# Replacements in a minibinder against the head vertex assembly chaperone

Target, the head vertex assembly chaperone: MVMKSSEIHKKITEKREALIQNALNFVYEYLLKKTNDYNVTVSIPNEIIPSEIRSELVERLVKDGYGVSWSKSNDMYSSYSRLVVVINE

Starting minibinder: RSFLEAALEFAEEDLELAANAVPNFMILYGIDSVDELLEEARRNFPEVSEEFIEEFFEEVREKFEESQ

Computed backbone of the complex, before any changes:
Amino acid sequence: MVMKSSEIHKKITEKREALIQNALNFVYEYLLKKTNDYNVTVSIPNEIIPSEIRSELVERLVKDGYGVSWSKSNDMYSSYSRLVVVINE
Amino acid sequence: RSFLEAALEFAEEDLELAANAVPNFMILYGIDSVDELLEEARRNFPEVSEEFIEEFFEEVREKFEESQ
């Protein structure tokens, strides 16, 4: 089977989009389960979001109207940062 | 820390929600067997109870099959 360069690029793009969409759905489900009138924030361990799509995930969440920031553990040399998503308004 | 460590820790808070994060890890690393991932978790985290690991990966299996 011969696979052309354009077909490989298409498959890479489709994989990346699937990762982004699944991450968005995870964030939306987390928000729906855990936020209410008194708690407007969720905190997602960085390690469960693929690093390859983190910037795009943040960009899409901001476009959707969410506040997005990073927090870290009390150990600033640790890799235990978290993605914080806030419901604005 | 690793994905599995973070996912298992998150599962203590909300097992179903943590399981939703696993399909992306499987996609990223080309893993197509939940049992293979379960065996890796048992090997790498022997301090986590077998019952908890089995419960978590049963939920992962459900999420993975729904994504098919």

All structures and changes in binding described here were predicted by a computational model, not measured.

## Round 1: F10→D and N24→Y

Replacing binder F10 with aspartate and N24 with tyrosine made the modelled interaction far weaker. In the first helix, F10 had rested against target F26, Y30, P45 and I48; in the second, N24 had hydrogen-bonded to target N22 and the backbone of L19. The variant could not be placed reliably. A short, charged side chain probably suited the hydrophobic patch poorly, although the bulky tyrosine may also have interfered. The starting design remained the baseline.

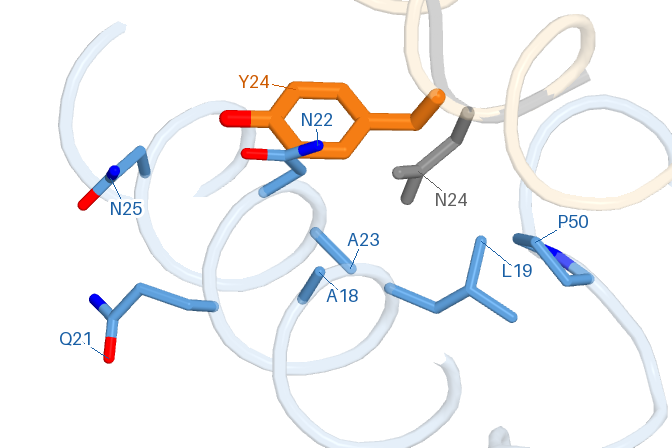
N24→Y overlaid on the earlier design's pose near target L19 and N22, with the old side chain gray, the new one orange and target residues blue. Here and below, any dashes link polar atoms that lie close in one sampled model; the description keeps to bonds found in a majority of the models.

## Round 2: D14→E and A21→V

With D14→E and A21→V in the binder, the modelled interaction was essentially unchanged. The longer acid at loop position 14 kept the salt bridges to target K33 and K34 and also reached Y30. Valine in the second helix retained alanine's contact with target F26 but not with I48, and binder E16 lost its salt bridge to target K33. Gains and losses may have cancelled, and neither replacement was kept.

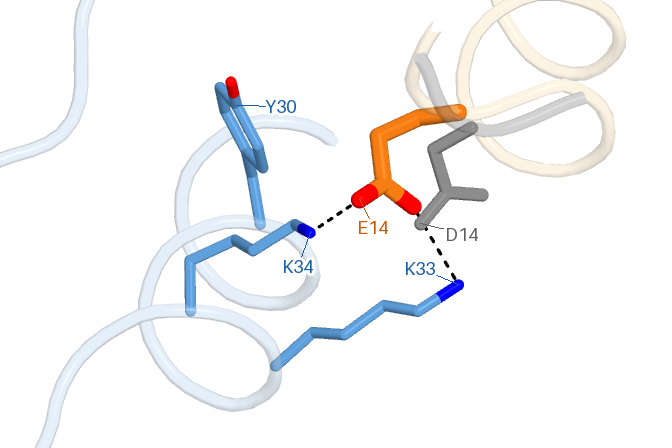
D14→E beside target Y30, K33 and K34.

## Round 3: F3→M and A7→K

The pair F3→M and A7→K, both in the binder's first helix, greatly weakened the modelled interaction. F3 had leaned on target I48, which A7 only grazed. No dependable arrangement emerged for the variant. Placing a long, charged lysine beside the isoleucine, removing the aromatic ring, or both could have been responsible. The baseline stood.

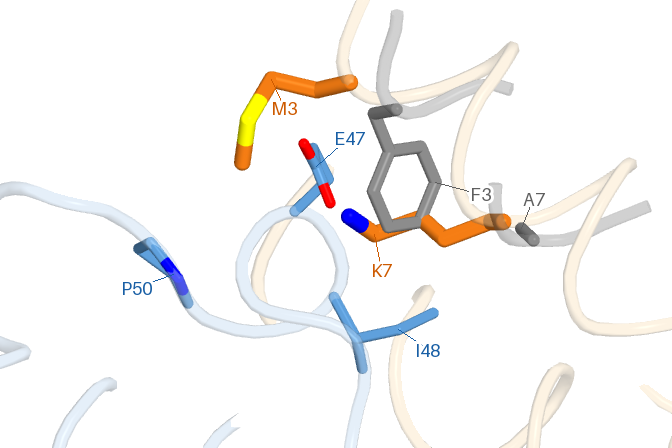
F3→M and A7→K near target E47, I48 and P50.

## Round 4: R1→Q and N20→K

When the binder received R1→Q and N20→K, the modelled interaction became stronger. In the second helix, lysine turned a hydrogen bond with target E29 into a salt bridge and also lay against that glutamate. At the N-terminus, glutamine stayed on target Y80 but gave up arginine's salt bridge to target E47. Elsewhere, binder E13 took over from D14 in pairing with target K34.

Matching the charge of E29 was a plausible source of the gain, though the two replacements were not separated. Both entered the baseline.

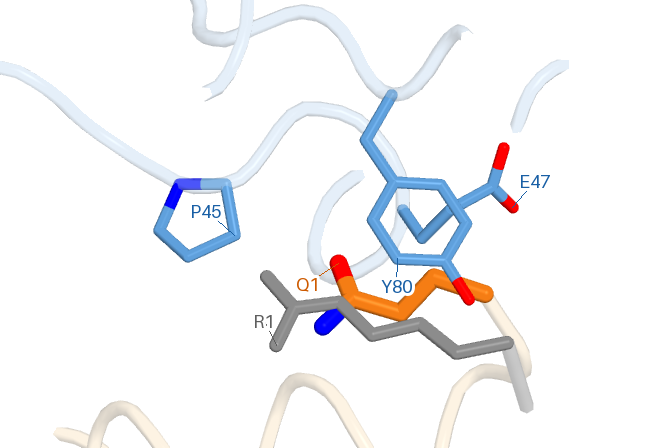
R1→Q with target P45, E47 and Y80.

## Round 5: A21→N and F45→Y

A much weaker modelled interaction followed the binder replacements A21→N and F45→Y. Asparagine remained against target F26 and hydrogen-bonded to the backbone of target I48, while binder N24 lost its bond to the backbone of target L19. Binder position 45, in a loop, made no consistent target contact with either side chain. The contacts did not explain so large a decline, and the pair was discarded.

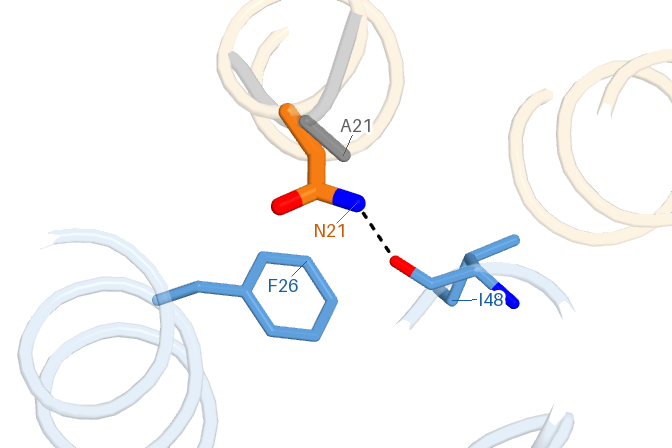
A21→N next to target F26 and I48.

## Round 6: E12→R and A21→N

Combining E12→R with A21→N in the binder strengthened the modelled interaction. Position 12, in the first helix, had no persistent target contact before or after, and N21 touched target F26 while losing alanine's contact with I48. The first helix nevertheless engaged more broadly: binder A6 reached target I48, E9 reached target P45, and F10 reached target I44, although E13 left target K34.

Because rounds 5 and 6 shared a baseline and A21→N, their difference lay in the accompanying replacements, which presumably acted indirectly, through the fold or overall charge. E12→R and A21→N were carried forward.

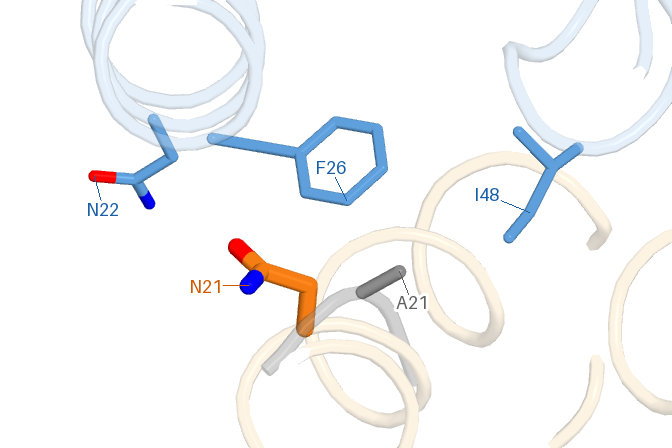
A21→N among target N22, F26 and I48.

## Round 7: F25→M and Y29→R

After F25→M and Y29→R in the binder's second helix, the modelled interaction was weaker. The F25 ring had spanned target A23, F26, I48, I49 and P50, whereas methionine merely brushed P50. Arginine formed a salt bridge with target E52, in place of tyrosine's contact with P50 and hydrogen bond to the target E47 backbone. The new charge pair apparently did not compensate for the combined changes, so the baseline was retained.

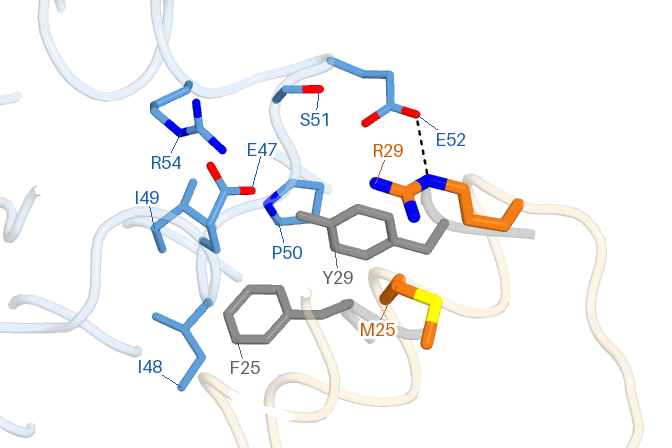
F25→M and Y29→R facing target E47, I48, P50 and E52.

## Round 8: F3→Y and N21→L

Binder replacements F3→Y and N21→L left the modelled interaction far weaker. Tyrosine still met target I48, and leucine added I48 to the existing contact with target F26. However, binder F10 withdrew from target I44, and binder F25 from target A23 and F26. Leucine may have crowded its neighbours, or the tyrosine hydroxyl may have been hard to accommodate. Neither was adopted.

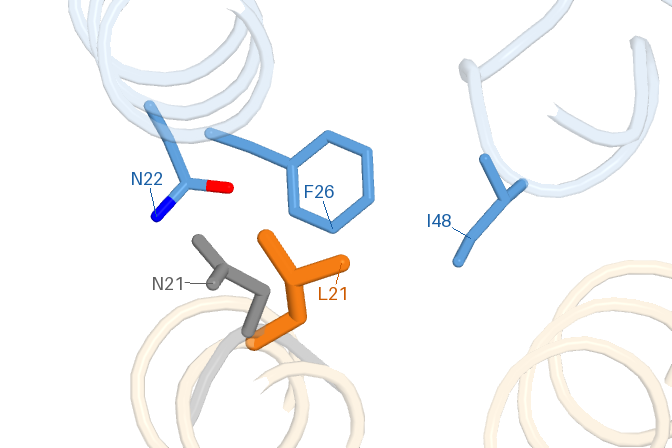
N21→L with target N22, F26 and I48.

## Round 9: Q1→R and D14→E

With Q1→R and D14→E in the binder's loops, the modelled interaction weakened sharply. Arginine restored the salt bridge to target E47, and glutamate paired with target K34 as well as K33. Meanwhile, binder A6 lost target I48 and binder E13 lost its hydrogen bond to target Y30. The added charge pairs may have shifted the first helix, but the contacts gave no clear account of the size of the drop. The baseline kept Q1 and D14.

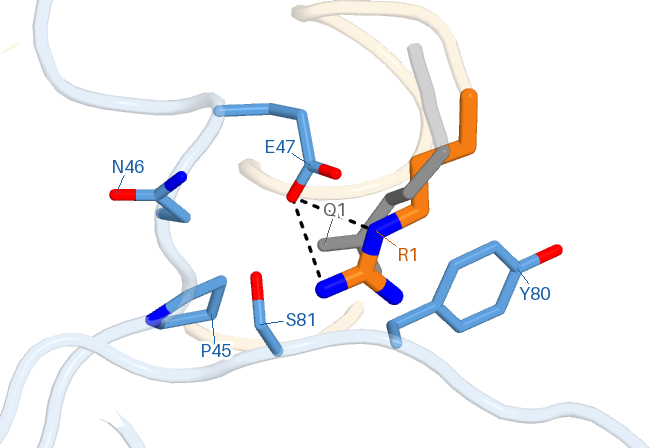
Q1→R near target P45, E47 and Y80.

## Round 10: F3→I and F10→L

Introducing F3→I and F10→L into the binder's first helix gave a far weaker modelled interaction. Both rings had touched target I48, with F10 also covering target F26, Y30, I44 and P45. The variant's position was too uncertain for new contacts to be assigned. Since both new residues were hydrophobic, size or shape seemed to matter at one or both sites. The variant was set aside.

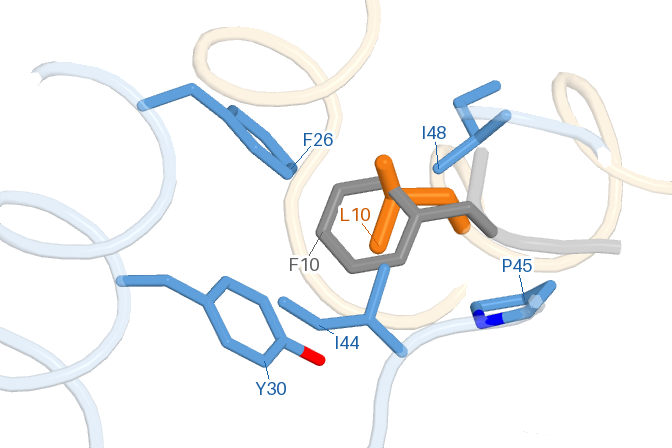
F10→L amid target F26, Y30, I44, P45 and I48.

## Round 11: F10→Y and I27→V

The binder carrying F10→Y and I27→V had a much weaker modelled interaction than the baseline. Tyrosine added a hydroxyl at the hydrophobic patch around target F26 and I44, and valine shortened a second-helix side chain that had touched target L19. Burying a hydroxyl without a partner can be costly, but without a trustworthy complex this explanation remained conjecture. Both replacements were dropped.

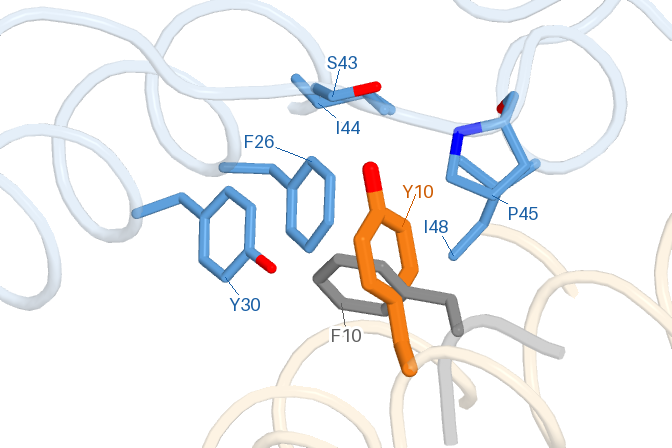
F10→Y beside target F26, Y30, S43 and I44.

## Round 12: F10→Y and E13→F

Pairing F10→Y with E13→F in the binder's first helix weakened the modelled interaction severely. E13 had formed a hydrogen bond with target Y30 and a salt bridge with target R82, neither of which phenylalanine could supply. Again the binder found no reliable placement. The recurrence cast suspicion on the shared tyrosine, although it was never tested alone. The baseline was unchanged.

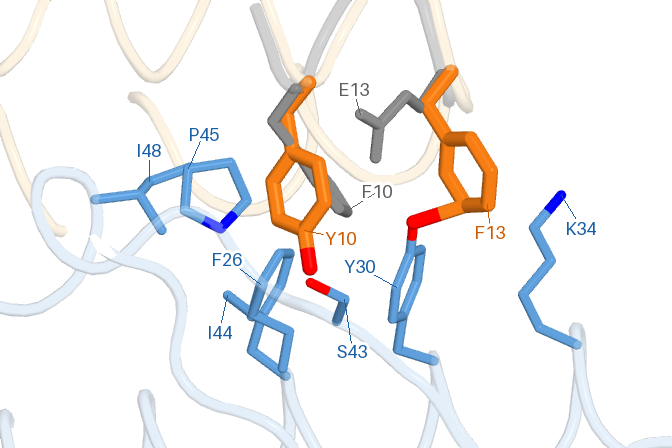
F10→Y and E13→F near target F26, Y30, K34 and P45.

## Round 13: N24→H and F25→V

Under N24→H and F25→V, neighbours in the binder's second helix, the modelled interaction grew weaker. Histidine preserved the contact with target N22, but valine reached only target P50 within the surface that F25 had covered. Farther along, binder I27 lost target L19, L28 lost target I53, and Y29 lost its bond to the target E47 backbone. This suggested a looser fit at the end of the helix, attributable to either replacement, and neither was retained.

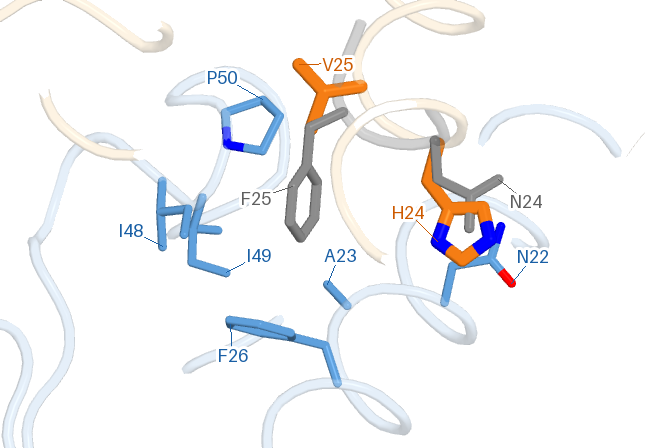
N24→H and F25→V with target N22, F26 and P50.

## Round 14: S2→E and F25→M

S2→E and F25→M together made the binder's modelled interaction far weaker. Serine in the N-terminal loop had only skimmed target E47, and glutamate put a like charge beside it. Binder Q1 lost target Y80, and F3 lost target I48. Of the former F25 contacts, methionine kept only target P50. Repulsion plausibly lifted the N-terminus away, though a contribution from methionine could not be excluded. The baseline stayed in place.

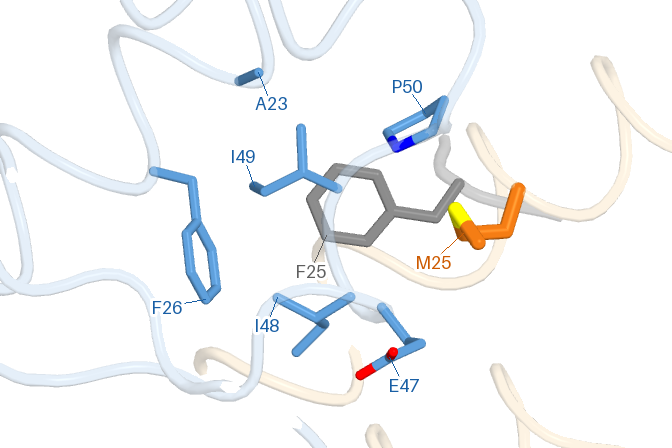
F25→M near target A23, F26, I48 and P50.

## Round 15: P23→A and F25→L

The binder replacements P23→A and F25→L, both in the second helix, produced a stronger modelled interaction. Position 23 made no lasting target contact in either form, and leucine, like methionine and valine before it, touched only target P50. The broad footprint of the ring was therefore dispensable here. Around it, binder N21 gained a hydrogen bond to target N22, L28 reached target A18, and Y29 reached target K15, while I27 left target L19.

Proline lacks the backbone amide hydrogen used in helical hydrogen bonding, so its removal may have let the helix settle differently, and leucine also favors helices. The credit could not be divided, and both replacements joined the baseline.

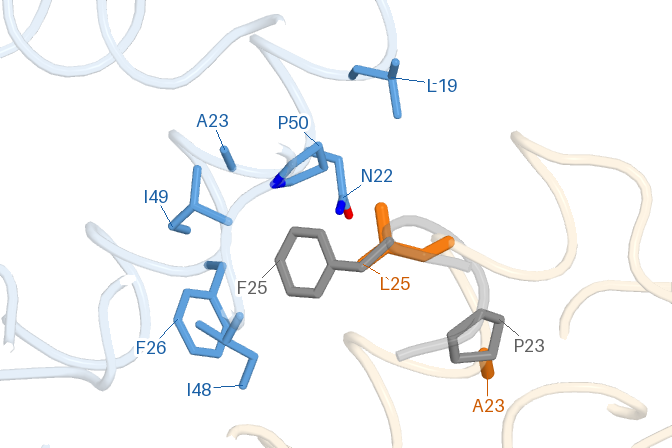
P23→A and F25→L opposite target L19, N22, F26 and P50.

## Round 16: F3→G and F10→L

Changing binder F3 to glycine and F10 to leucine weakened the modelled interaction. Glycine lost target I48 and scarcely reached E47. Leucine stayed on target F26, Y30 and I48 but no longer extended to I44 and P45, consistent with incomplete filling of the patch. The decline was milder than in round 10, although both the baseline and the residue at position 3 differed. Both phenylalanines were kept.

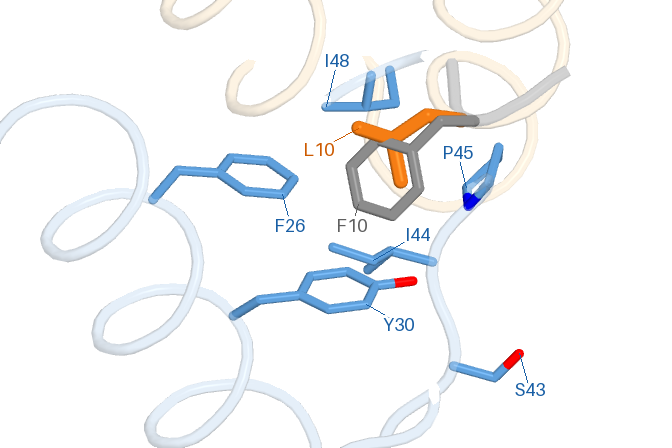
F10→L with target F26, Y30, I44, P45 and I48.

## Round 17: A6→V and E13→Q

A6→V and E13→Q, in the binder's first helix, resulted in a far weaker modelled interaction. Valine added target P45 to alanine's contacts with E47 and I48. Glutamine kept the hydrogen bond to target Y30 but, being neutral, lost the salt bridge to target R82. Binder E9 also separated from target P45 and R82, and Q1 from target Y80. Crowding by valine and the missing charge were both plausible causes, and the pair was rejected.

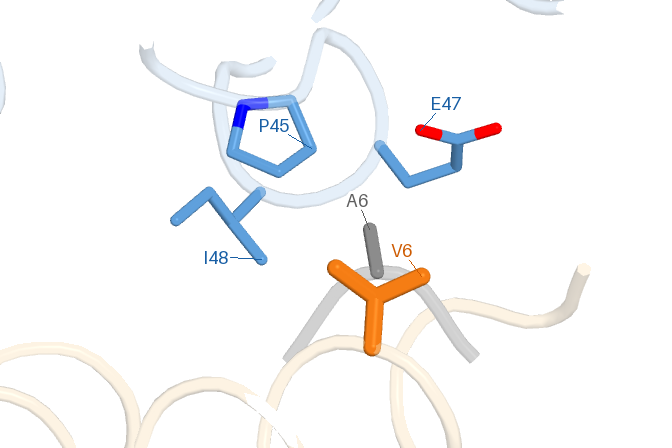
A6→V against target P45, E47 and I48.

## Round 18: Q1→E and A6→V

With binder Q1→E and A6→V, the modelled interaction became much weaker. Glutamate abandoned glutamine's contacts with target E47 and Y80, perhaps repelled by E47, and binder F3 lost target I48. Valine again reached target P45 while binder E9 lost target P45 and R82. This repeated pattern suggested that the branched side chain displaced E9, although no variant isolated it. Neither replacement was carried forward.

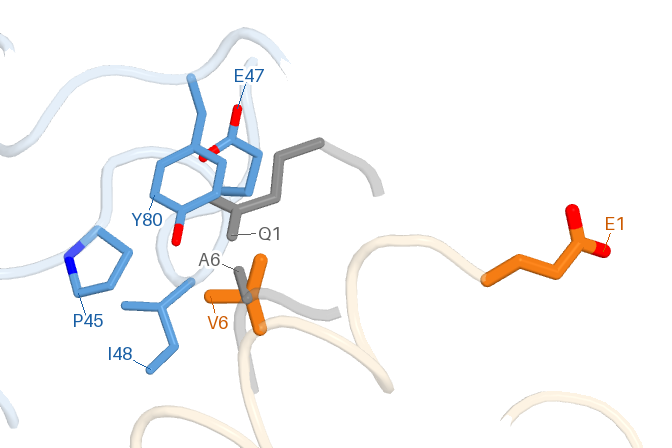
Q1→E and A6→V near target P45, E47, I48 and Y80.

## The design with R1→Q, E12→R, N20→K, A21→N, P23→A and F25→L

The best design was the baseline established in round 15, which included the replacements from rounds 4 and 6. Its modelled interaction was far stronger than that of the starting design, and its interface was predicted with confidence.

Final sequence: QSFLEAALEFAREDLELAAKNVANLMILYGIDSVDELLEEARRNFPEVSEEFIEEFFEEVREKFEESQ

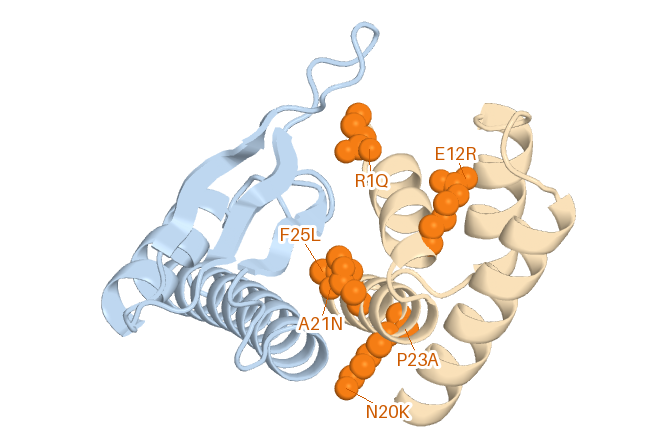
The whole final complex, with the target pale blue, the binder pale orange and side chains that differ from the start shown as orange spheres.

## What the predictions favored for this target

The predictions favored a hydrophobic centre, with binder F10 on target F26, Y30, I44, P45 and I48, flanked by binder F3 and a small A6 on target I48. Binder L17, never varied, lay on target F26 and Y30. Every variant altering position 3, 6 or 10 had a weaker modelled interaction, though each contained two replacements.

Around that centre, the preferred design matched the target's charges: binder E9 and E13 faced target R82, D14 faced target K33, and K20 faced target E29. A neutral binder Q1 lay by target E47 and Y80. In the second helix, N21 and N24 hydrogen-bonded to target N22, while the larger L28 and Y29 covered the surface around target L19. Alanine at binder position 23 and leucine at 25 were favored as a pair.

The predictions argued against acids at binder positions 1 and 2 near target E47, valine at 6, smaller or more polar residues at 10, and loss of the acid at 13. Extra salt bridges or hydrophobic contacts did not by themselves ensure stronger predicted binding, particularly when neighbouring residues lost their own hold on the target.